Design review of a nanobody against an archaeal dihydrofolate reductase

The target was an archaeal dihydrofolate reductase, possibly one domain of it: MRIVALVACDLNGAIGKQGDLPWRLPSDLARFKQRTMGAPIIMGRKTYESIGRPLPGRLNIVISRTSNFEGVIMARSPAAAITACGAVDEAFIIGGGEIYRLFDLDILELTVVQTTIEGADTFFEIPAQMEISSIAESQQGENDEHPWVLKILERTQ

The starting binder was a nanobody: QVQLVESGGGLVQAGGSLRLSCAASGRTRSLMEMGWFRQAQGKEREFVATINLYYGDEYYTNSVKGRFTISRDDATNTVYLQMNSLKPEDTAIYYCAARHGGKRLPKDLVKMFAYWGQGTQVTVSS

In silico complex, binder last:
Amino acid sequence: MRIVALVACDLNGAIGKQGDLPWRLPSDLARFKQRTMGAPIIMGRKTYESIGRPLPGRLNIVISRTSNFEGVIMARSPAAAITACGAVDEAFIIGGGEIYRLFDLDILELTVVQTTIEGADTFFEIPAQMEISSIAESQQGENDEHPWVLKILERTQ
Amino acid sequence: QVQLVESGGGLVQAGGSLRLSCAASGRTRSLMEMGWFRQAQGKEREFVATINLYYGDEYYTNSVKGRFTISRDDATNTVYLQMNSLKPEDTAIYYCAARHGGKRLPKDLVKMFAYWGQGTQVTVSS
């Protein structure tokens, strides 16, 4: 099973500021939805509370030591989250920032948003063992607030 | 504060179509979800359809799946409900509702939504 992280960050690696939504990128979110459909998605408690409802068509796994939510699989550890995925080809880590660090990633799909967040307080750092395997051309859909570049990174060893 | 203004209700024959609109104004950027609830005479307000404004996912109650479609226009902060193949059972006051992302998730969907429009009447005759 490949563990794939889906991350959007600014030019400095920032992913958020005090829980605010830093941008609206409908075309990247359409890609996210298409990419994750039918697969397990793993997230932290704060990410799930922000979404508020299970994302349809995907096995929703929420990591928390203490919380209980209906309609999702609660995992008390990263290992329990991986076990809950079952026999699948890919599972997706969708955040938040603390959650990405809990897993040994096989693939990182990194949306680099062509802006900078003023006063950012949460950052994503590319794991040292991951190397760029492709960089797409810059794109900006009709309602995207900013241009963005998709980078695919893979673990080398 | 968020203000919600519905339009598009009316009288239609069974099998017909209507399109409801809900325009949001005020502090709209931080909205997480918008959509539609309805209340038939003598019944409790029930979920119809919502869309997550960040993730794009759509939610439908079972009785409207395949007949109703929710959509949005981010440029105008407007959400639409296209209602096709209307039935007399769809007769109700339709309310637009919206919420921010929350720290607590109440069990009742109606309680998750903090902002409500005044409602628009939809009447389906045979």
């Amino acid at each position: 099973m490949r563990i794939v992280a889906l991350v959007a960050c600014d030019l400095n690696g920032a992913i958020g500021k005090q829980g605010d939504l830093p941008w609206r990128l409908p075309s990247d979110l359409a890609r996210f939805k298409q990419r994750t459909m039918g697969a397990p998605i793993i997230m932290g408690r704060k990410t799930y509370e922000s979404i508020g409802r299970p994302l349809p068509g995907r096995l929703n796994i929420v990591i928390s030591r203490t919380s209980n939510f209906e309609g999702v699989i609660m995992a008390r550890s990263p290992a329990a989250a991986i076990t809950a995925c079952g026999a699948v080809d890919e599972a997706f880590i969708i955040g938040g920032g603390e959650i990405y660090r809990l897993f040994d990633l096989d693939i990182l799909e990194l949306t680099v948003v062509q802006t900078t967040i003023e006063g950012a307080d949460t950052f994503f750092e590319i794991p040292a063992q991951m190397e760029i395997s492709s960089i797409a051309e810059s794109q900006q859909g009709e309602n995207d607030e900013h241009p963005w570049v998709l980078k695919i990174l893979e673990r080398t060893q | 504060q968020v203000q919600l203004v519905e339009s598009g209700g009316g009288l239609v024959q069974a099998g017909g179509s209507l399109r409801l609109s809900c325009a949001a104004s005020g502090r709209t950027r931080s909205l997480m979800e918008m959509g539609w609830f309805r209340q038939a005479q003598g019944k409790e307000r029930e979920f119809v359809a919502t869309i997550n404004l960040y993730y794009g996912d759509e939610y439908y109650t079972n009785s409207v799946k395949g007949r109703f479609t929710i959509s949005r226009d981010d440029a105008t902060n407007t959400v639409y409900l296209q209602m096709n193949s209307l039935k007399p059972e769809d007769t109700a006051i339709y309310y637009c509702a919206a919420r921010h992302g929350g720290k607590r998730l109440p069990k009742d969907l109606v309680k998750m939504f903090a902002y409500w429009g005044q409602g628009t009447q939809v009447t389906v005759s045979s």

The site included a hydrophobic patch on the target (Leu21, Leu29, Phe32, Ile51 and Leu55), the helix end and loop from Tyr48 to Arg58, and the charged Arg24 and Lys33. The binder's CDR2 faced the patch, CDR3 lay along the helix end, and CDR1 reached target Pro22 and Arg53. Numbering is sequential along each chain and follows no antibody scheme. All structures and binding effects were computed, not measured, and may be mistaken.

Step 1 combined Met32→Asn in CDR1 with Tyr55→Met in CDR2. Met32 had rested against target Leu21 and Ser50, and Tyr55 against target Phe32, Ile51 and Leu55. Predicted binding was reduced, so the starting design remained the parent, meaning the best design so far. Asn32 hydrogen-bonded to the target's Ser50 backbone, and Met55 kept the tyrosine's partners. Poorer hydrophobic packing at either position may have been responsible.

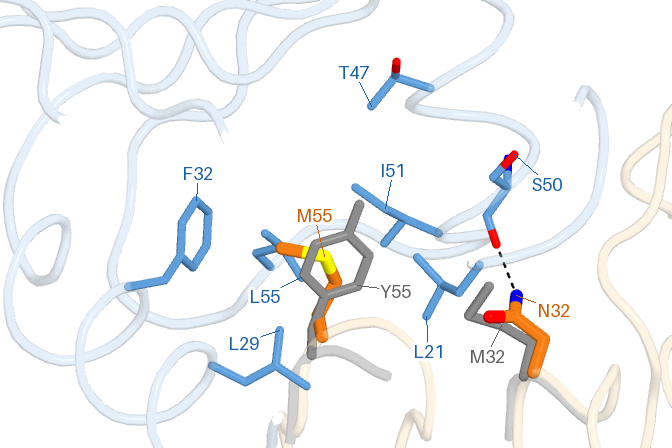
Tyr55→Met and Met32→Asn near target Leu21, Phe32, Ser50 and Ile51, with old side chains gray, new ones orange and target residues blue. Each close-up shows one of several predicted models, with close polar atoms joined by dashes; a bond that most other predictions lack is treated as absent in the text.

Step 2 made Tyr54→Leu and Gly56→Ser in CDR2 and Leu109→Ile in CDR3. On the target, Tyr54 had covered Leu21 and Leu29, Gly56 had grazed Lys33, and Leu109 had leaned on Arg53. The set was expected to hurt and was dropped. The packing partners stayed the same and Ser56 added a backbone hydrogen bond to target Lys33, so the contacts did not explain the loss.

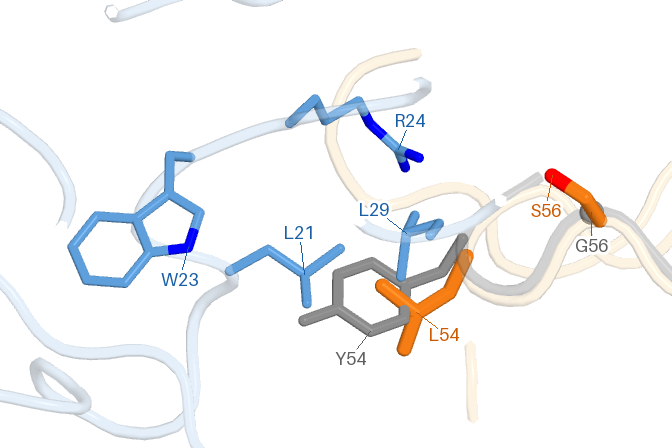
Tyr54→Leu and Gly56→Ser with target Leu21, Trp23, Arg24 and Leu29.

Step 3 tried Gly101→Pro in CDR3, where the glycine had only brushed target Ser50. Predicted binding was much stronger, and this became the parent. Pro101 packed against target Leu21 and Ser50, while binder Asp57 gained a salt bridge to target Lys33. The ring probably supplied nonpolar surface and stiffened the loop in a suitable shape.

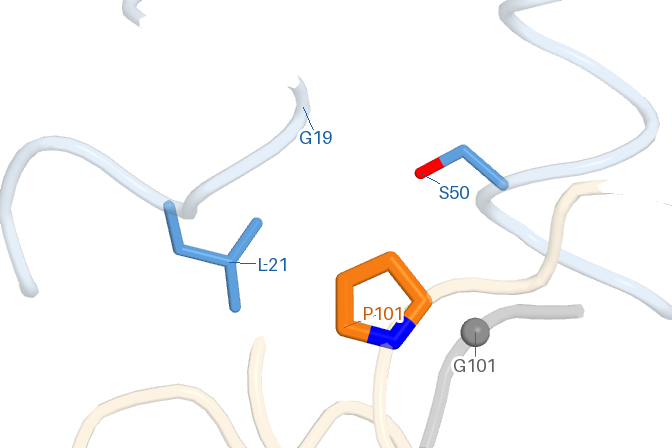
Gly101→Pro beside target Gly19, Leu21 and Ser50.

Step 4 joined Arg29→Glu and Leu31→Ile in CDR1 with Tyr55→Leu. Arg29 had hydrogen-bonded to target Leu21, Pro22 and Arg24 and paired with target Glu145. Leu31's backbone had bonded to target Arg24, and Tyr55 had sat in the hydrophobic patch. The combination was predicted to be very harmful. Glu29 lost the arginine's bonds, Ile31 kept its own, and Leu55 fell short of target Leu29. The charge reversal and the missing ring were both plausible causes.

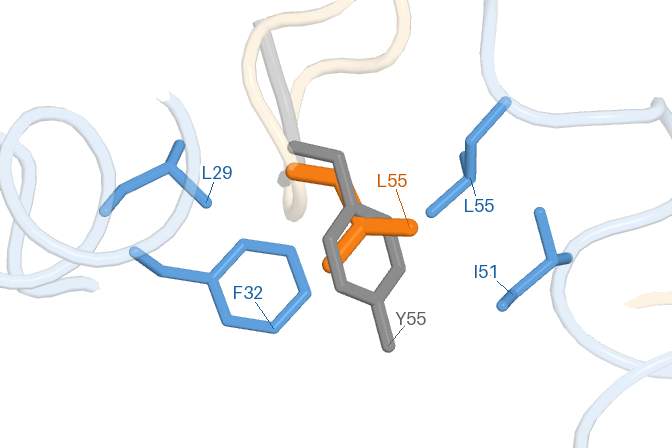
Tyr55→Leu among target Leu29, Phe32, Ile51 and Leu55.

Step 5 was Met32→Tyr alone. In this parent the methionine had touched target Ile51. The variant was predicted to bind far more weakly. Tyr32 also reached target Leu21 and Ser50, but polar links to target Asp20, Arg24 and Lys33 disappeared elsewhere. The bulky ring may have displaced the neighbouring loops.

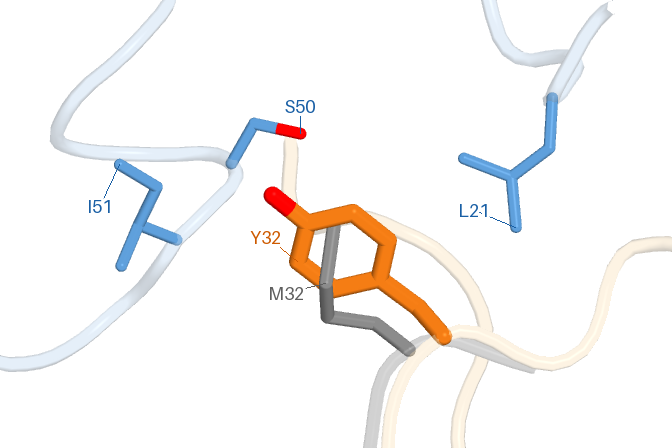
Met32→Tyr next to target Leu21, Ser50 and Ile51.

Step 6 altered CDR3 with Pro101→Ser, Gly102→Tyr and Lys103→Phe. On the target, Pro101 had contacted Leu21 and Ser50, Gly102 had bonded backbone to backbone with Glu49 and Ser50, and Lys103 had skimmed Glu49. Predicted binding was greatly reduced. Ser101 lost target Leu21, Tyr102 lost both hydrogen bonds, and Phe103 made little contact. The loop had probably lost its close fit to the helix end.

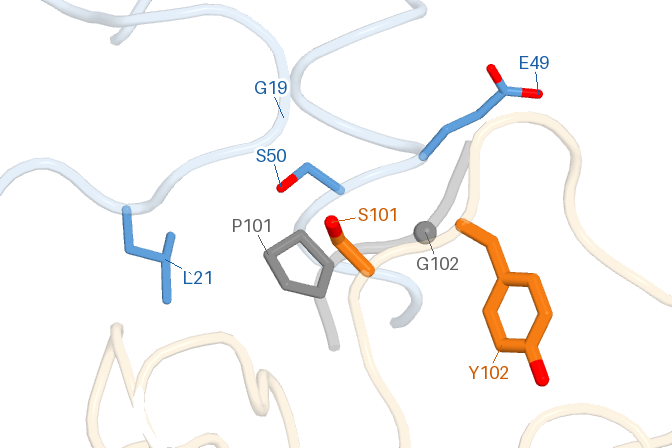
Pro101→Ser and Gly102→Tyr with target Leu21, Glu49 and Ser50.

Step 7 introduced Leu31→Pro, Tyr55→Glu and Leu105→Glu. Leu31's backbone had bonded to target Arg24, Tyr55 had occupied the patch, and Leu105 in CDR3 had nestled among target Tyr48, Glu49, Gly52 and Phe69. These changes were expected to hurt badly. No reliable bound arrangement emerged. Placing charges on two packing surfaces was a likely cause, though the proline could have contributed.

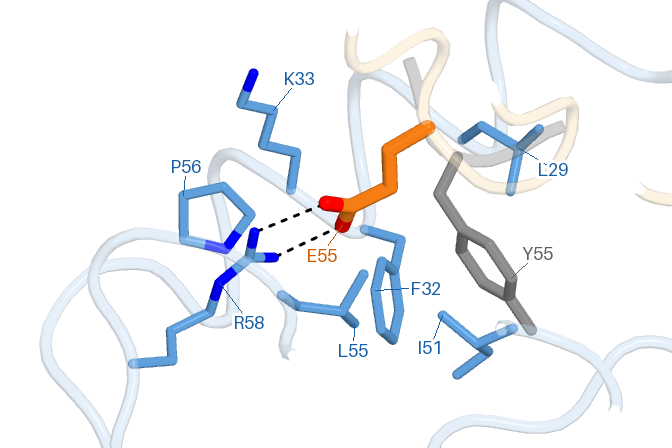
Tyr55→Glu with target Leu29, Phe32, Ile51 and Leu55.

Step 8 tested Thr28→Val in CDR1, at a residue in slight contact with target Arg24. Predicted binding was essentially unchanged, and the parent stayed. Val28 was equally peripheral. The salt bridge from binder Asp57 to target Lys33 vanished, suggesting that it had mattered little to the gain in step 3.

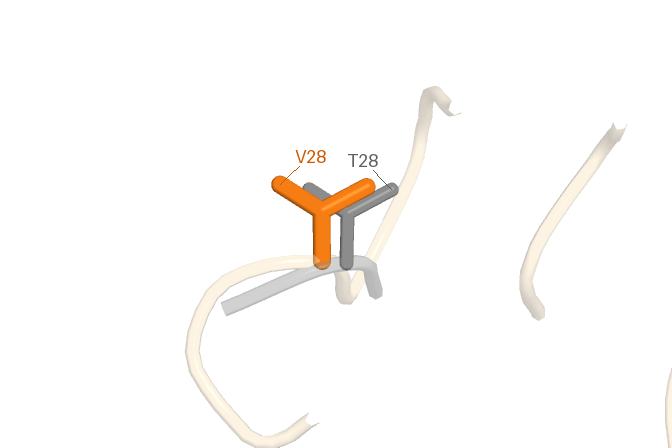
Thr28→Val, with no target residue near enough to be drawn.

Step 9 made Tyr55→Lys, replacing a ring that had lain against target Leu29, Phe32, Ile51 and Leu55. Predicted binding was far weaker. The binder could not be placed with confidence, probably because this hydrophobic patch offered nothing to offset a buried charge.

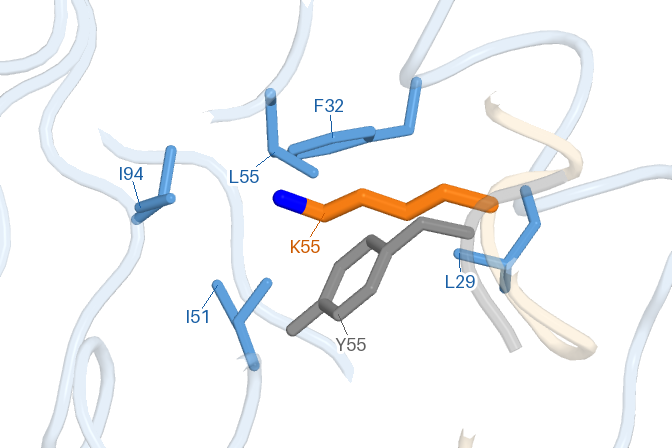
Tyr55→Lys, laid onto the parent's pose, among target Leu29, Phe32, Ile51 and Leu55.

Step 10 replaced the same tyrosine in the same patch, with Tyr55→His. The change was predicted to be very harmful. His55 retained target Phe32, Ile51 and Leu55 but not Leu29, and binder Gly102 lost its bond to target Glu49. A smaller, more polar ring apparently suited the patch poorly.

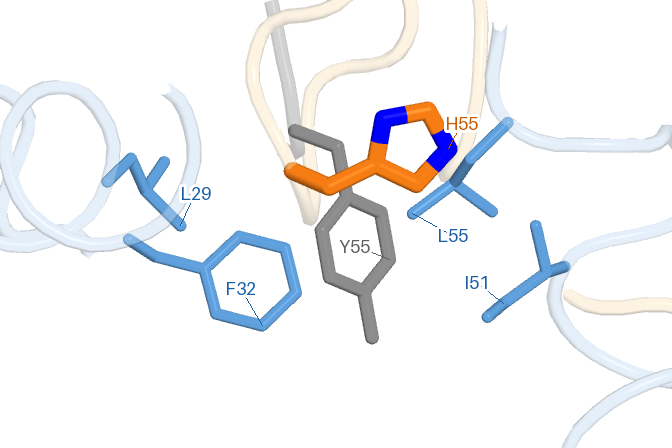
Tyr55→His facing target Leu29, Phe32, Ile51 and Leu55.

Step 11 changed one residue in each CDR, with Glu33→Ser, Tyr59→Asn and Arg99→His. Glu33 had formed a salt bridge with target Arg53. Tyr59 had packed against target Arg53 and Pro56 and bonded to the target's Pro54 backbone, while Arg99 had bonded to its Ser50 and Ile51 backbone. Predicted binding was sharply reduced. No dependable complex was obtained, perhaps because several grips around target Arg53 were removed at once.

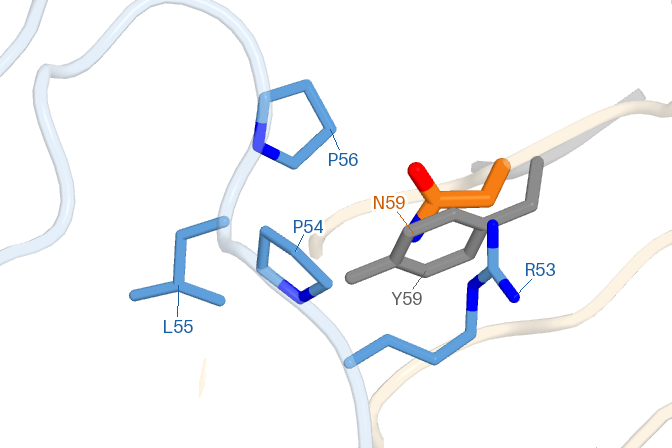
Tyr59→Asn beside target Arg53, Pro54, Leu55 and Pro56.

Step 12 paired Leu53→Phe in CDR2 with Gly102→Phe. Both old residues had made backbone hydrogen bonds, Leu53 to target Arg24 and Gly102 to target Glu49 and Ser50. The pair was expected to hurt. Those bonds gave way to glancing contacts, suggesting that one or both rings held the backbone away from the target.

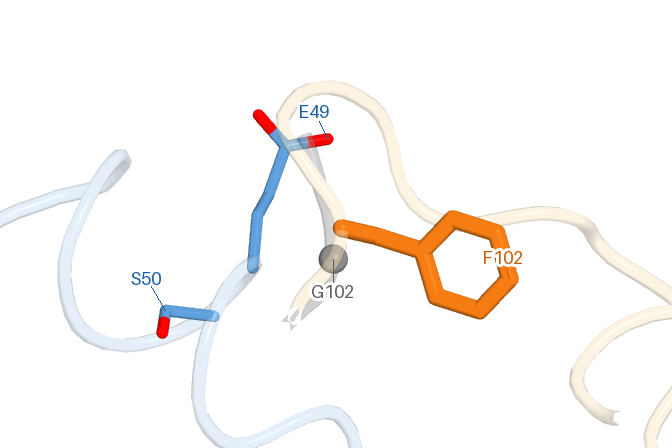
Gly102→Phe near target Glu49 and Ser50.

Step 13 tried Tyr55→Trp, where the tyrosine had met target Leu29, Phe32, Ile51 and Leu55. The variant was predicted to bind more weakly, though the loss was smaller than with lysine or histidine. Trp55 kept all those partners except Leu29. It probably preserved the hydrophobic character but fitted less well.

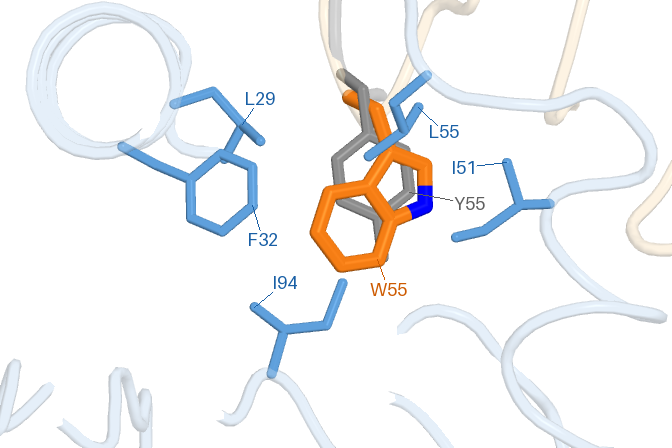
Tyr55→Trp among target Leu29, Phe32, Ile51, Leu55 and Ile94.

Step 14 combined Gly56→Asp with Leu105→Ile. Gly56 had scarcely reached target Lys33, while Leu105 had contacted target Tyr48, Glu49, Gly52 and Phe69. Predicted binding was improved, and both changes entered the parent. Asp56 made a salt bridge and a backbone hydrogen bond to target Lys33, and Ile105 kept the leucine's partners. The new charge pair was a plausible reason, but neither change was tested alone.

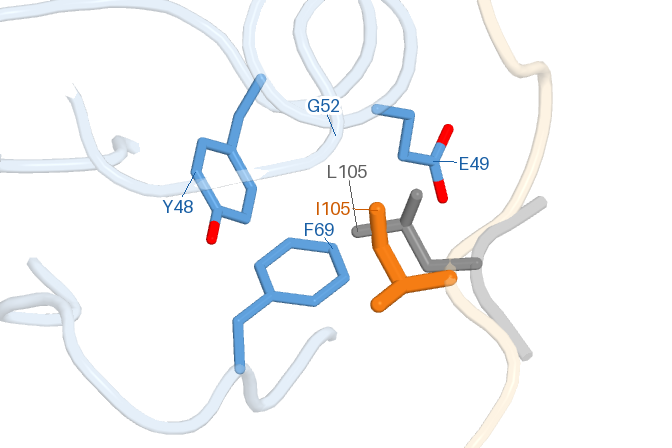
Leu105→Ile against target Tyr48, Glu49, Gly52 and Phe69.

Step 15 brought Leu31→Tyr, Arg99→Gln and Gly102→Asn. The old residues had hydrogen-bonded to target Arg24, Ile51 and Ser50, respectively. Predicted binding was much weaker, and the complex was too uncertain to interpret. As in step 11, Arg99 had been replaced, which hinted at its importance without isolating it.

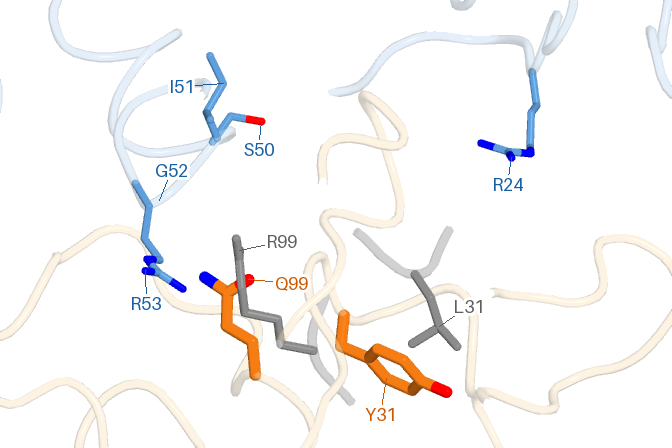
Leu31→Tyr and Arg99→Gln with target Arg24, Ser50, Ile51 and Arg53.

Step 16 made Tyr54→Arg, Gly102→Leu and, also in CDR3, Arg104→Lys. On the target, Tyr54 had covered Leu21 and Leu29, Gly102 had bonded to the Ser50 backbone, and Arg104 had grazed Glu49. The variant was predicted to bind more tightly and became the parent. Arg54 hydrogen-bonded to the target's Gly19 backbone, Leu102 kept the glycine's bond, and Lys104 stayed peripheral. Binder Asp56 now touched target Leu29, although binder Arg29 lost hydrogen bonds. The new contacts may have outweighed that loss, but no single change could be credited.

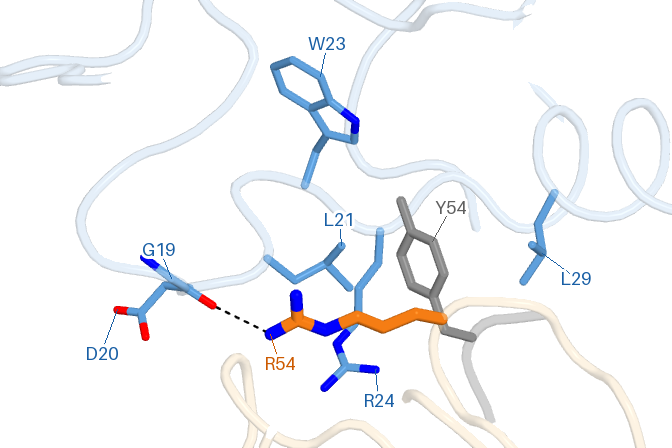
Tyr54→Arg near target Gly19, Asp20, Leu21 and Leu29.

Step 17 coupled Arg54→Ile with Met112→Tyr in CDR3. Arg54 had bonded to target Gly19, and Met112 had rested on target Gly52 and Arg53. The pair was predicted to be harmful. Ile54 traded the hydrogen bond for packing against target Leu21, while Tyr112 kept its partners and added a bond to target Gly52. Losing the arginine's reach may have mattered, though the contacts gave no clear answer.

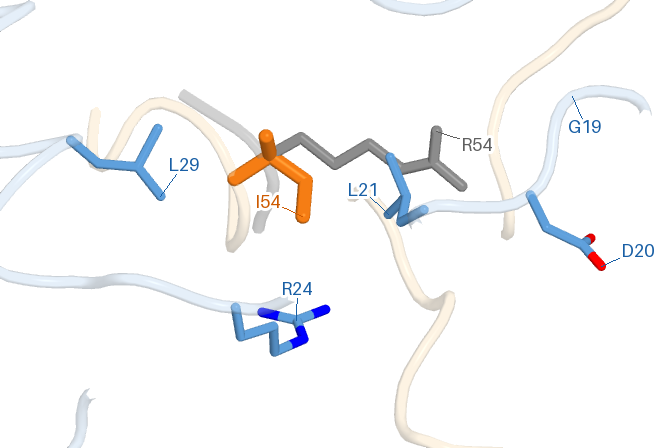
Arg54→Ile near target Gly19, Asp20, Leu21 and Leu29.

Step 18 tested Arg27→Pro and Thr28→Asp in CDR1. Arg27 had paired with target Asp20, and Thr28's backbone had bonded to target Arg24. The changes were predicted to be harmless but brought no gain and were not kept. Pro27 made no lasting contact, while Asp28 formed a salt bridge with target Arg24. One charge pair may have replaced the other, or neither mattered much.

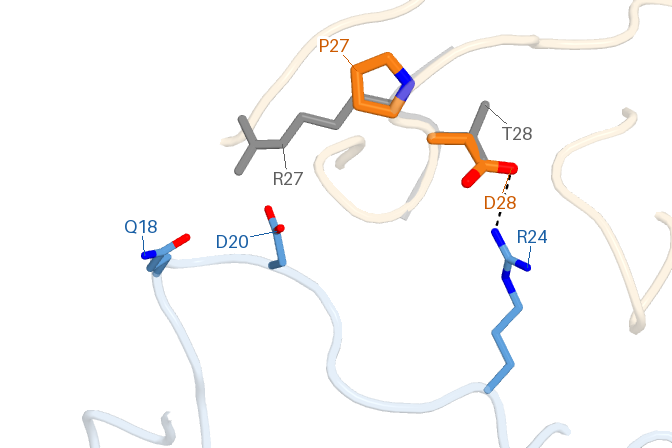
Thr28→Asp and Arg27→Pro with target Gln18, Asp20 and Arg24.

The best design came from step 16 and was predicted to bind far more tightly than the start, with a confidently modelled interface. It carried Tyr54→Arg, Gly56→Asp, Gly101→Pro, Gly102→Leu, Arg104→Lys and Leu105→Ile.

Its sequence was: QVQLVESGGGLVQAGGSLRLSCAASGRTRSLMEMGWFRQAQGKEREFVATINLRYDDEYYTNSVKGRFTISRDDATNTVYLQMNSLKPEDTAIYYCAARHPLKKIPKDLVKMFAYWGQGTQVTVSS

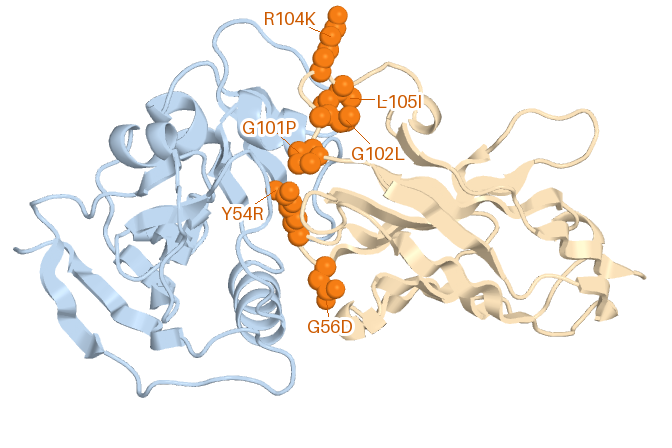
The whole final complex, with the target pale blue, the binder pale orange and side chains that differ from the start as orange spheres.

Against this target, the predictions most clearly favored three binder residues, each tested alone. These were Tyr55 against target Phe32, Ile51 and Leu55, Pro101 beside target Ser50, and the flexible Met32 near target Ile51. Evidence from combined changes was less direct. It supported Glu33 and Tyr59 around target Arg53, Arg99 and the backbone of residue 102 bonding to the helix end, and Arg29 near target Glu145. It also supported Arg54 reaching target Gly19, Asp56 near target Lys33, and an aliphatic residue at 105 against target Tyr48 and Phe69. Binder positions 27 and 28 tolerated change. The predictions disfavored every replacement tried for Tyr55, especially charged or small polar ones, as well as tyrosine at 32 and combinations that removed Arg99 or put an aromatic ring at 102.